# Interface changes in a nanobody against 2-dehydro-3-deoxyphosphogluconate aldolase

The target is 2-dehydro-3-deoxyphosphogluconate aldolase: MVTLDVHEDMQRIADSGVVAVMRGADADTIIDVADALNEGGVTAYEITADNPDAMDLIREVSASFSDSEAIVGAGTVLDAPTANAAIQAGAEFVVGPNFDEGVIETCNRYGTLVAPGIMTPTEATDAYAAGADFVKVFPASSLGPGHLKSMKGPLPQIPMMPTGGVGLDNAADYIEAGAVVVGAGGALMDDEAIANGEFETITETAREFSRIIDDARDN

The starting nanobody, numbered sequentially along its chain, is: DVQLVESGGGLVQAGGSLRLSCAASGFTFSRYAMYWGRQAPGKGREWVSGILTILNLPYYADSVKGRFTISRDNAKNTLYLQMNNLKPEDTALYYCARRDRKRRGLYYWGQGTQVTVSS

All structures and effects on binding are computed predictions, not measurements.

## L52->V, L55->Y and G105->Y

In the binder's CDR2, L52 rests against target H7 and Q11, and L55 against target Q157 and P159. G105 in CDR3 only grazes target S68. In silico, the three changes should lower affinity for the target, so the starting design remains the parent. The mutant has no reliable placement, and the loss cannot be assigned to any one change.

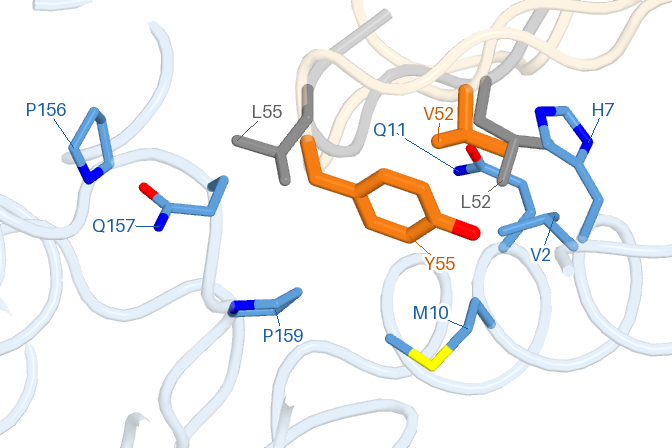
L55->Y and L52->V are shown near target H7, Q11, Q157 and P159, with old side chains gray, new ones orange and target residues blue. The close-ups each come from a single predicted structure, whose polar contacts are dashed; some don't hold up in repeat predictions, and the text doesn't count them.

## L55->I

Binder L55, which lies against target loop residues Q157 and P159, changes alone. The L55->I mutant is predicted to be less able to bind than the parent and is dropped. Its binding mode is uncertain. Isoleucine matches leucine in size but branches nearer the backbone, which suggests that shape matters here as well as hydrophobicity.

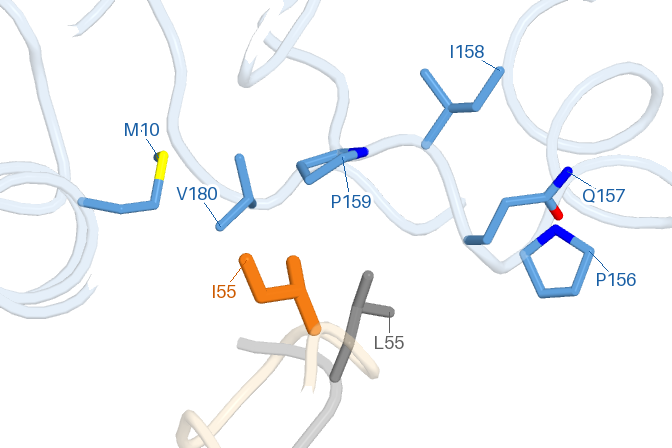
L55->I is shown with target Q157, P159 and V180.

## A33->G, I54->V and L55->N

Binder A33 touches target Q11, I54 sits among target M10, A14, F134, P159 and V180, and L55 meets target Q157 and P159. Predicted binding shows a loss relative to the parent, which is retained. No dependable complex emerges. Each change removes nonpolar surface, a plausible cause, although their effects are not separated.

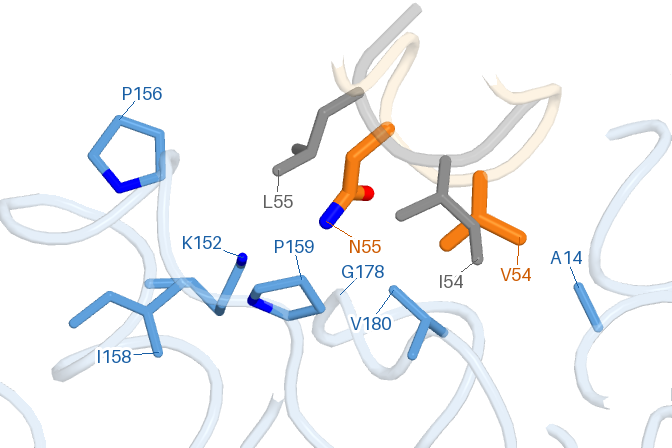
I54->V and L55->N are shown with target A14, P159 and V180.

## Y59->T

Y59 in the binder's CDR2 lies against L4 and H7 in the target's helical N-terminal region. In silico, Y59->T should lower affinity, and tyrosine stays. The mutant cannot be positioned with confidence. Threonine is probably too short to cover the surface that the aromatic ring spans.

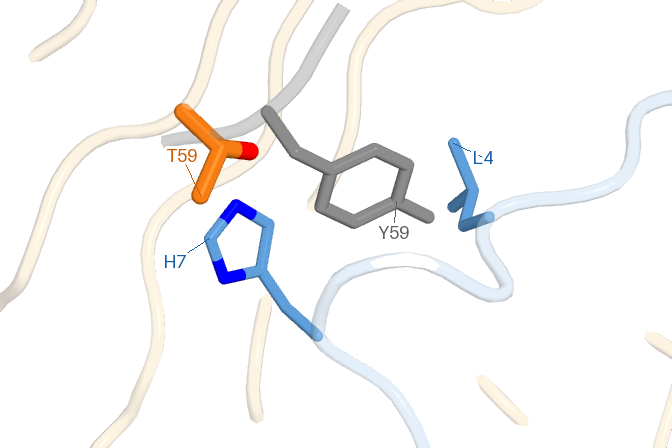
Y59->T is shown with target L4 and H7.

## S30->R

S30 in the binder's CDR1 makes no consistent contact with the target. S30->R is expected to leave the nanobody better able to bind, and this mutant becomes the parent.

R30 forms a salt bridge with target D218, already a partner of binder R31. The long, positive side chain probably helps by reaching an acid that serine cannot. Elsewhere, binder Y59 gains contact with target T3 and R101 settles against target D15, while I54 loses target A14 and P159, and W109 loses target M1.

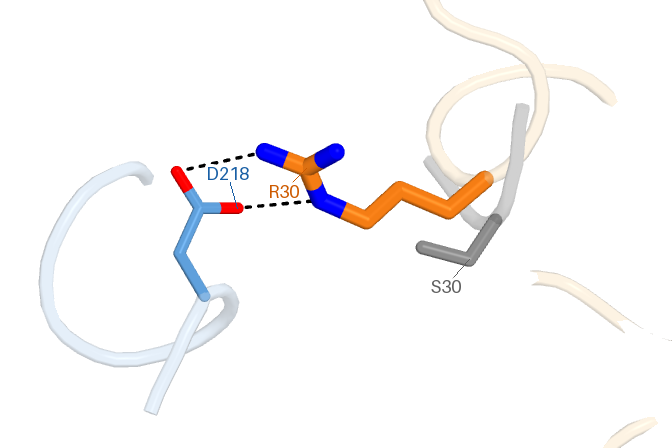
S30->R is shown with target D218.

## R30->Q, R99->L and Y107->H

Binder R30 and R99 form salt bridges with target D218 and D15, respectively, and Y107 hydrogen-bonds to target E8. For this mutant, computed binding is roughly at parity with the parent, and the changes are not adopted.

Q30 only brushes target R217 and D218, L99 grazes target L4, and H107 has no lasting partner. The binder shifts, restoring I54 to target A14 and P159 and bringing W47 against target V2, although L52 leaves target Q11. The repacking may offset the lost polar contacts.

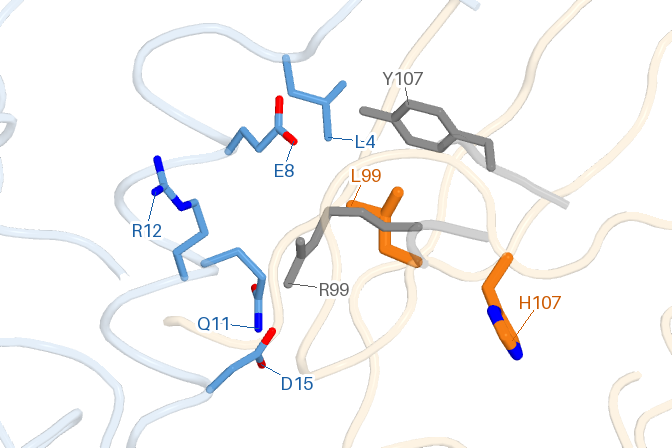
R99->L and Y107->H are shown with target L4, E8 and D15.

## A33->S, T53->Q and Y107->K

Binder A33 and T53 both touch target Q11, with T53 hydrogen-bonding through backbone and side chain. Y107 bonds to target E8. In silico, this combination should lower affinity, so the parent stands. The new contacts are unresolved. A longer residue at 53 may disturb the close fit around target Q11, but either other change could be responsible.

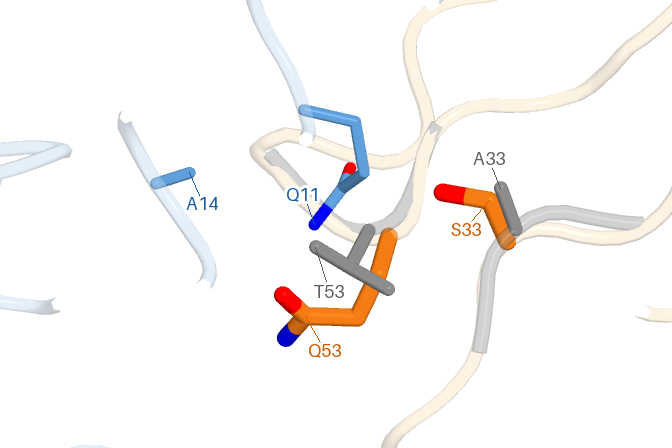
T53->Q and A33->S are shown with target Q11 and A14.

## R101->T

R101 in the binder's CDR3 lies against target D15 and forms a salt bridge with it. R101->T is predicted to leave the nanobody less able to bind and is not kept. No trustworthy placement results. Threonine lacks both the charge and the reach of arginine, so loss of this ion pair is the likely cause.

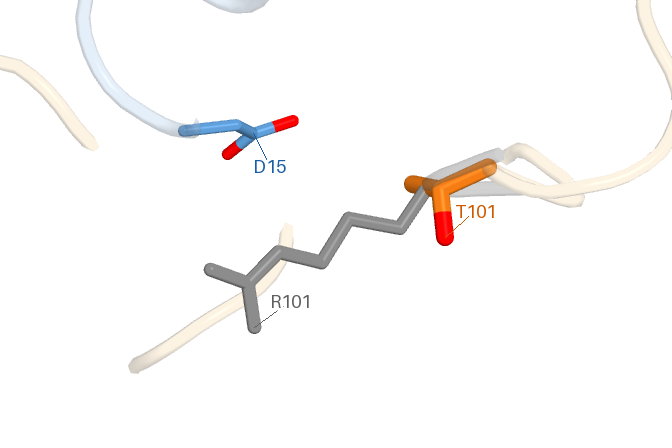
R101->T is overlaid on the parent's pose beside target D15.

## A33->L, L57->I and D100->S

Binder A33 touches target Q11, the backbone of L57 hydrogen-bonds to target H7, and D100 has no regular target partner. The result for predicted binding is a large gain over the parent, and all three changes join S30->R in the new parent.

L33 reaches target E8 as well as Q11, I57 lightly touches target M10 and P159, and S100 remains unengaged. Binder Y35 gains packing and a hydrogen bond with target E8, and R99 adds a salt bridge to target E69. Contacts of binder L52, Y59 and R104 with target Q11, T3 and D9, respectively, disappear. Leucine may fill space against the helix, and removing an aspartate may suit this acidic surface, but no change is tested alone.

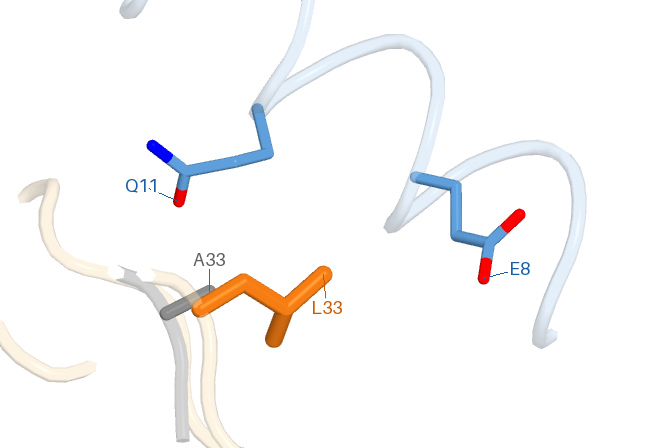
A33->L is shown with target E8 and Q11.

## Y35->H, I54->N and R103->H

Binder Y35 contacts target L4 and E8, I54 nestles among target M10, A14, F134 and V180, and R103 pairs with target D67. In silico, these changes should lower affinity sharply, and none is kept.

H35 retains contact with target L4 and the hydrogen bond to E8. N54 leaves the hydrophobic patch for target R217, H103 has no stable partner, and binder R31 loses target D214 and D218. The vacated patch and the missing salt bridges probably both contribute.

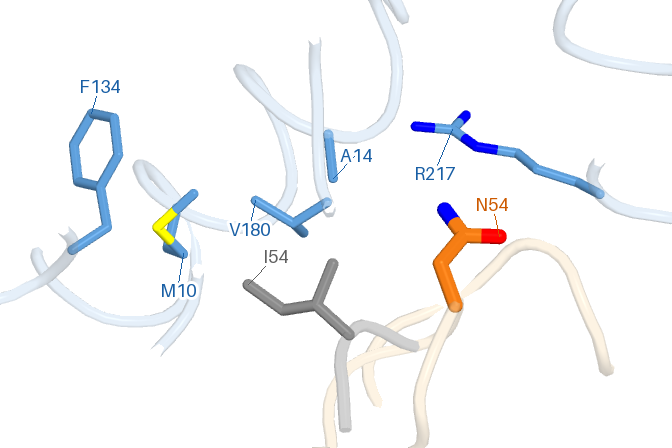
I54->N is shown with target M10, A14, F134, V180 and R217.

## L33->A, L55->N and N56->D

Binder L33 lies against target E8 and Q11, and L55 against target Q157, P159 and V180, while N56 has no persistent contact. The mutant is expected to be much less able to bind, and the parent is retained.

A33 reaches only target Q11, N55 merely skims the region around target P159 and V180, and D56 stays unengaged. Reduced nonpolar packing at two sites is a likely reason, and the added negative charge may also be unfavorable.

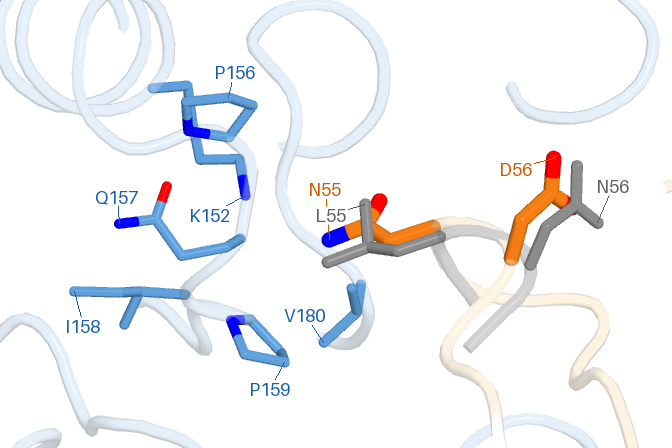
L55->N and N56->D are shown with target K152, Q157, P159 and V180.

## L52->G

In the current parent, binder L52 rests on target H7 and M10. Computed binding for L52->G shows a large loss, so leucine stays. The mutant has no well-defined position on the target. Removing the side chain probably leaves a gap against the helix and may make CDR2 more flexible.

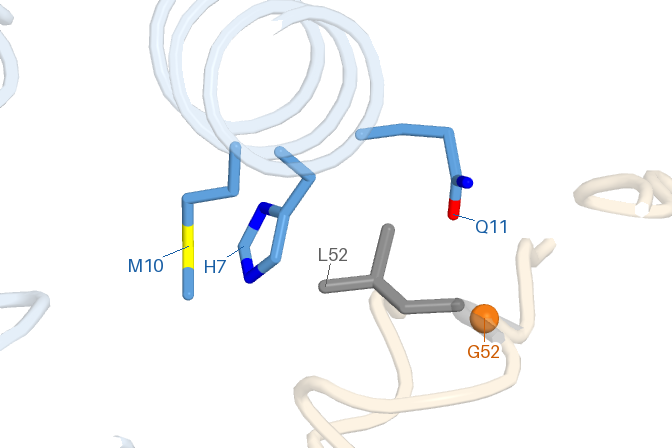
L52->G is overlaid on the parent's pose beside target H7, M10 and Q11.

## L55->I in the current parent

This change recurs with binder L55 now touching target V180 as well as Q157 and P159. In silico, L55->I should lower affinity greatly, and it is discarded.

I55 keeps target P159 and V180 but loses Q157. Its neighbor I54 loses target F134, although L52 regains target Q11. With losses predicted in two parents, branching near the backbone appears to fit this site poorly, perhaps also disturbing the adjacent residue.

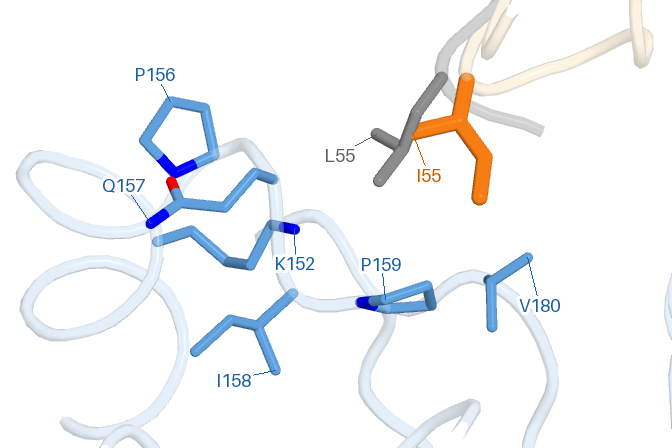
L55->I is shown with target P156, Q157, P159 and V180.

## Y59->D

Binder Y59 still covers target L4 and H7. Y59->D is predicted to leave the nanobody far less able to bind and is not adopted. Its contacts cannot be assigned reliably. Aspartate, like threonine earlier, lacks the broad ring, so lost packing could explain both results. Its charge may be a further cost near an acidic helix.

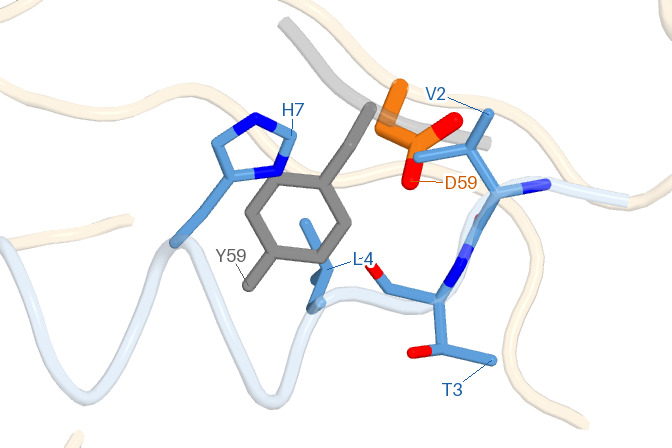
Y59->D is shown with target V2, T3, L4 and H7.

## Y35->P, L52->Y and I54->F

Binder Y35 contacts target L4 and E8, L52 meets target H7 and M10, and I54 touches target M10, A14, F134 and V180. The modelled result for binding is a large loss relative to the parent, which is kept.

P35 retains only target L4, and F54 only target A14 and V180. Y52 keeps both partners and adds a hydrogen bond to target H7. Binder R31 loses target D214 and D218, and L55 loses target Q157, while R104 gains a salt bridge to target D9. Proline's inability to replace the tyrosine hydrogen bond and a poor aromatic fit at 54 are both plausible causes.

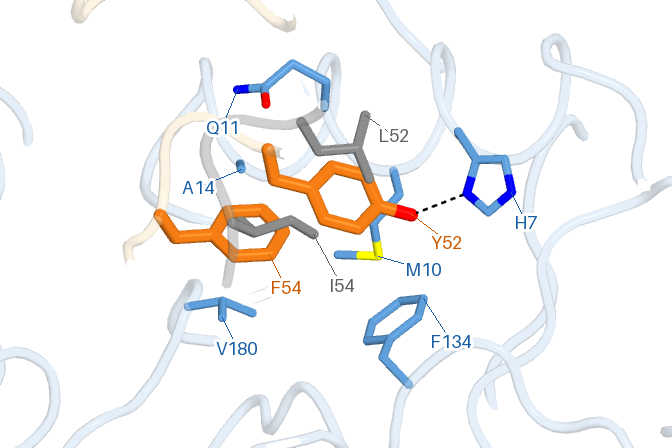
I54->F and L52->Y are shown with target H7, M10, A14, F134 and V180.

## L33->K, Y59->L and R101->Y

Binder L33 touches target E8 and Q11, Y59 covers target L4 and H7, and R101 pairs with target D15. In silico, the combination should lower affinity substantially, and the parent is unchanged. No credible binding mode is found. The result agrees with the single changes at 59 and 101, leaving the effect of lysine at 33 unknown.

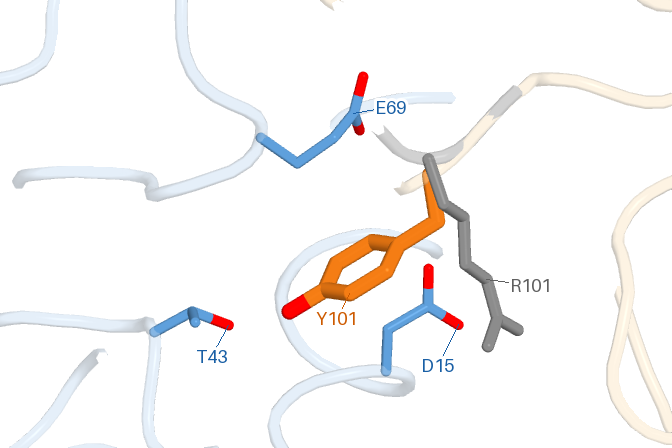
R101->Y is overlaid on the parent's pose beside target D15, T43 and E69.

## R99->Q

Binder R99 forms salt bridges with target D15 and E69, despite lying near the positive target R12. The R99->Q mutant is expected to be much less able to bind, and arginine stays.

The mutant's placement is uncertain, but neutral glutamine cannot form either salt bridge, which probably explains the loss. R99->L was tolerated earlier, though with two other changes, a shifted pose and a parent lacking the bridge to target E69. The need for arginine may therefore depend on context.

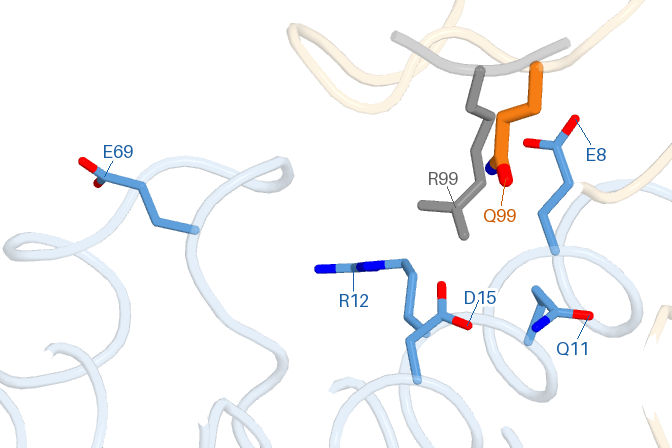
R99->Q is shown with target R12, D15 and E69.

## The design with S30->R, A33->L, L57->I and D100->S

The best design carries these four changes. It has a confidently modelled interface and is predicted to bind far better than the starting nanobody.

Its sequence is: DVQLVESGGGLVQAGGSLRLSCAASGFTFRRYLMYWGRQAPGKGREWVSGILTILNIPYYADSVKGRFTISRDNAKNTLYLQMNNLKPEDTALYYCARRSRKRRGLYYWGQGTQVTVSS

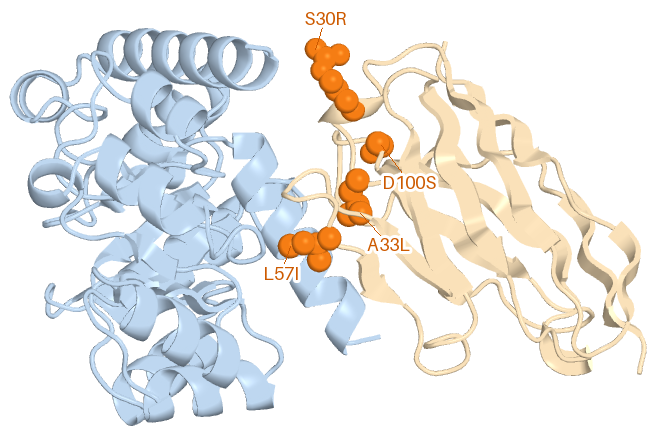
The whole final complex is shown with the target pale blue, the binder pale orange and the side chains that differ from the start as orange spheres.

The predictions favor a closely fitted nonpolar center. Along the target's N-terminal helix, this means leucine at binder positions 33 and 52 and tyrosine at 59, although support for L33 comes only from combined changes. Binder I54 suits the patch of target M10, A14, F134 and V180, and L55 suits the loop around target P159. Hydrogen bonds from binder T53 to target Q11, and from Y35 and Y107 to target E8, accompany this packing, but none is tested alone.

Around that center, the predictions favor arginines facing target acids: binder R30 and R31 at D218, R99 at D15 and E69, R101 at D15, R103 at D67 and R104 at E92. Single changes support R30, R99 and R101. The predictions argue against removing the side chain at 52, placing small polar residues at 59, neutralizing 99 or 101 in this pose, and even exchanging leucine for isoleucine at 55. Smaller, polar and aromatic replacements at 54 also appear unfavorable, though each occurs only alongside other changes.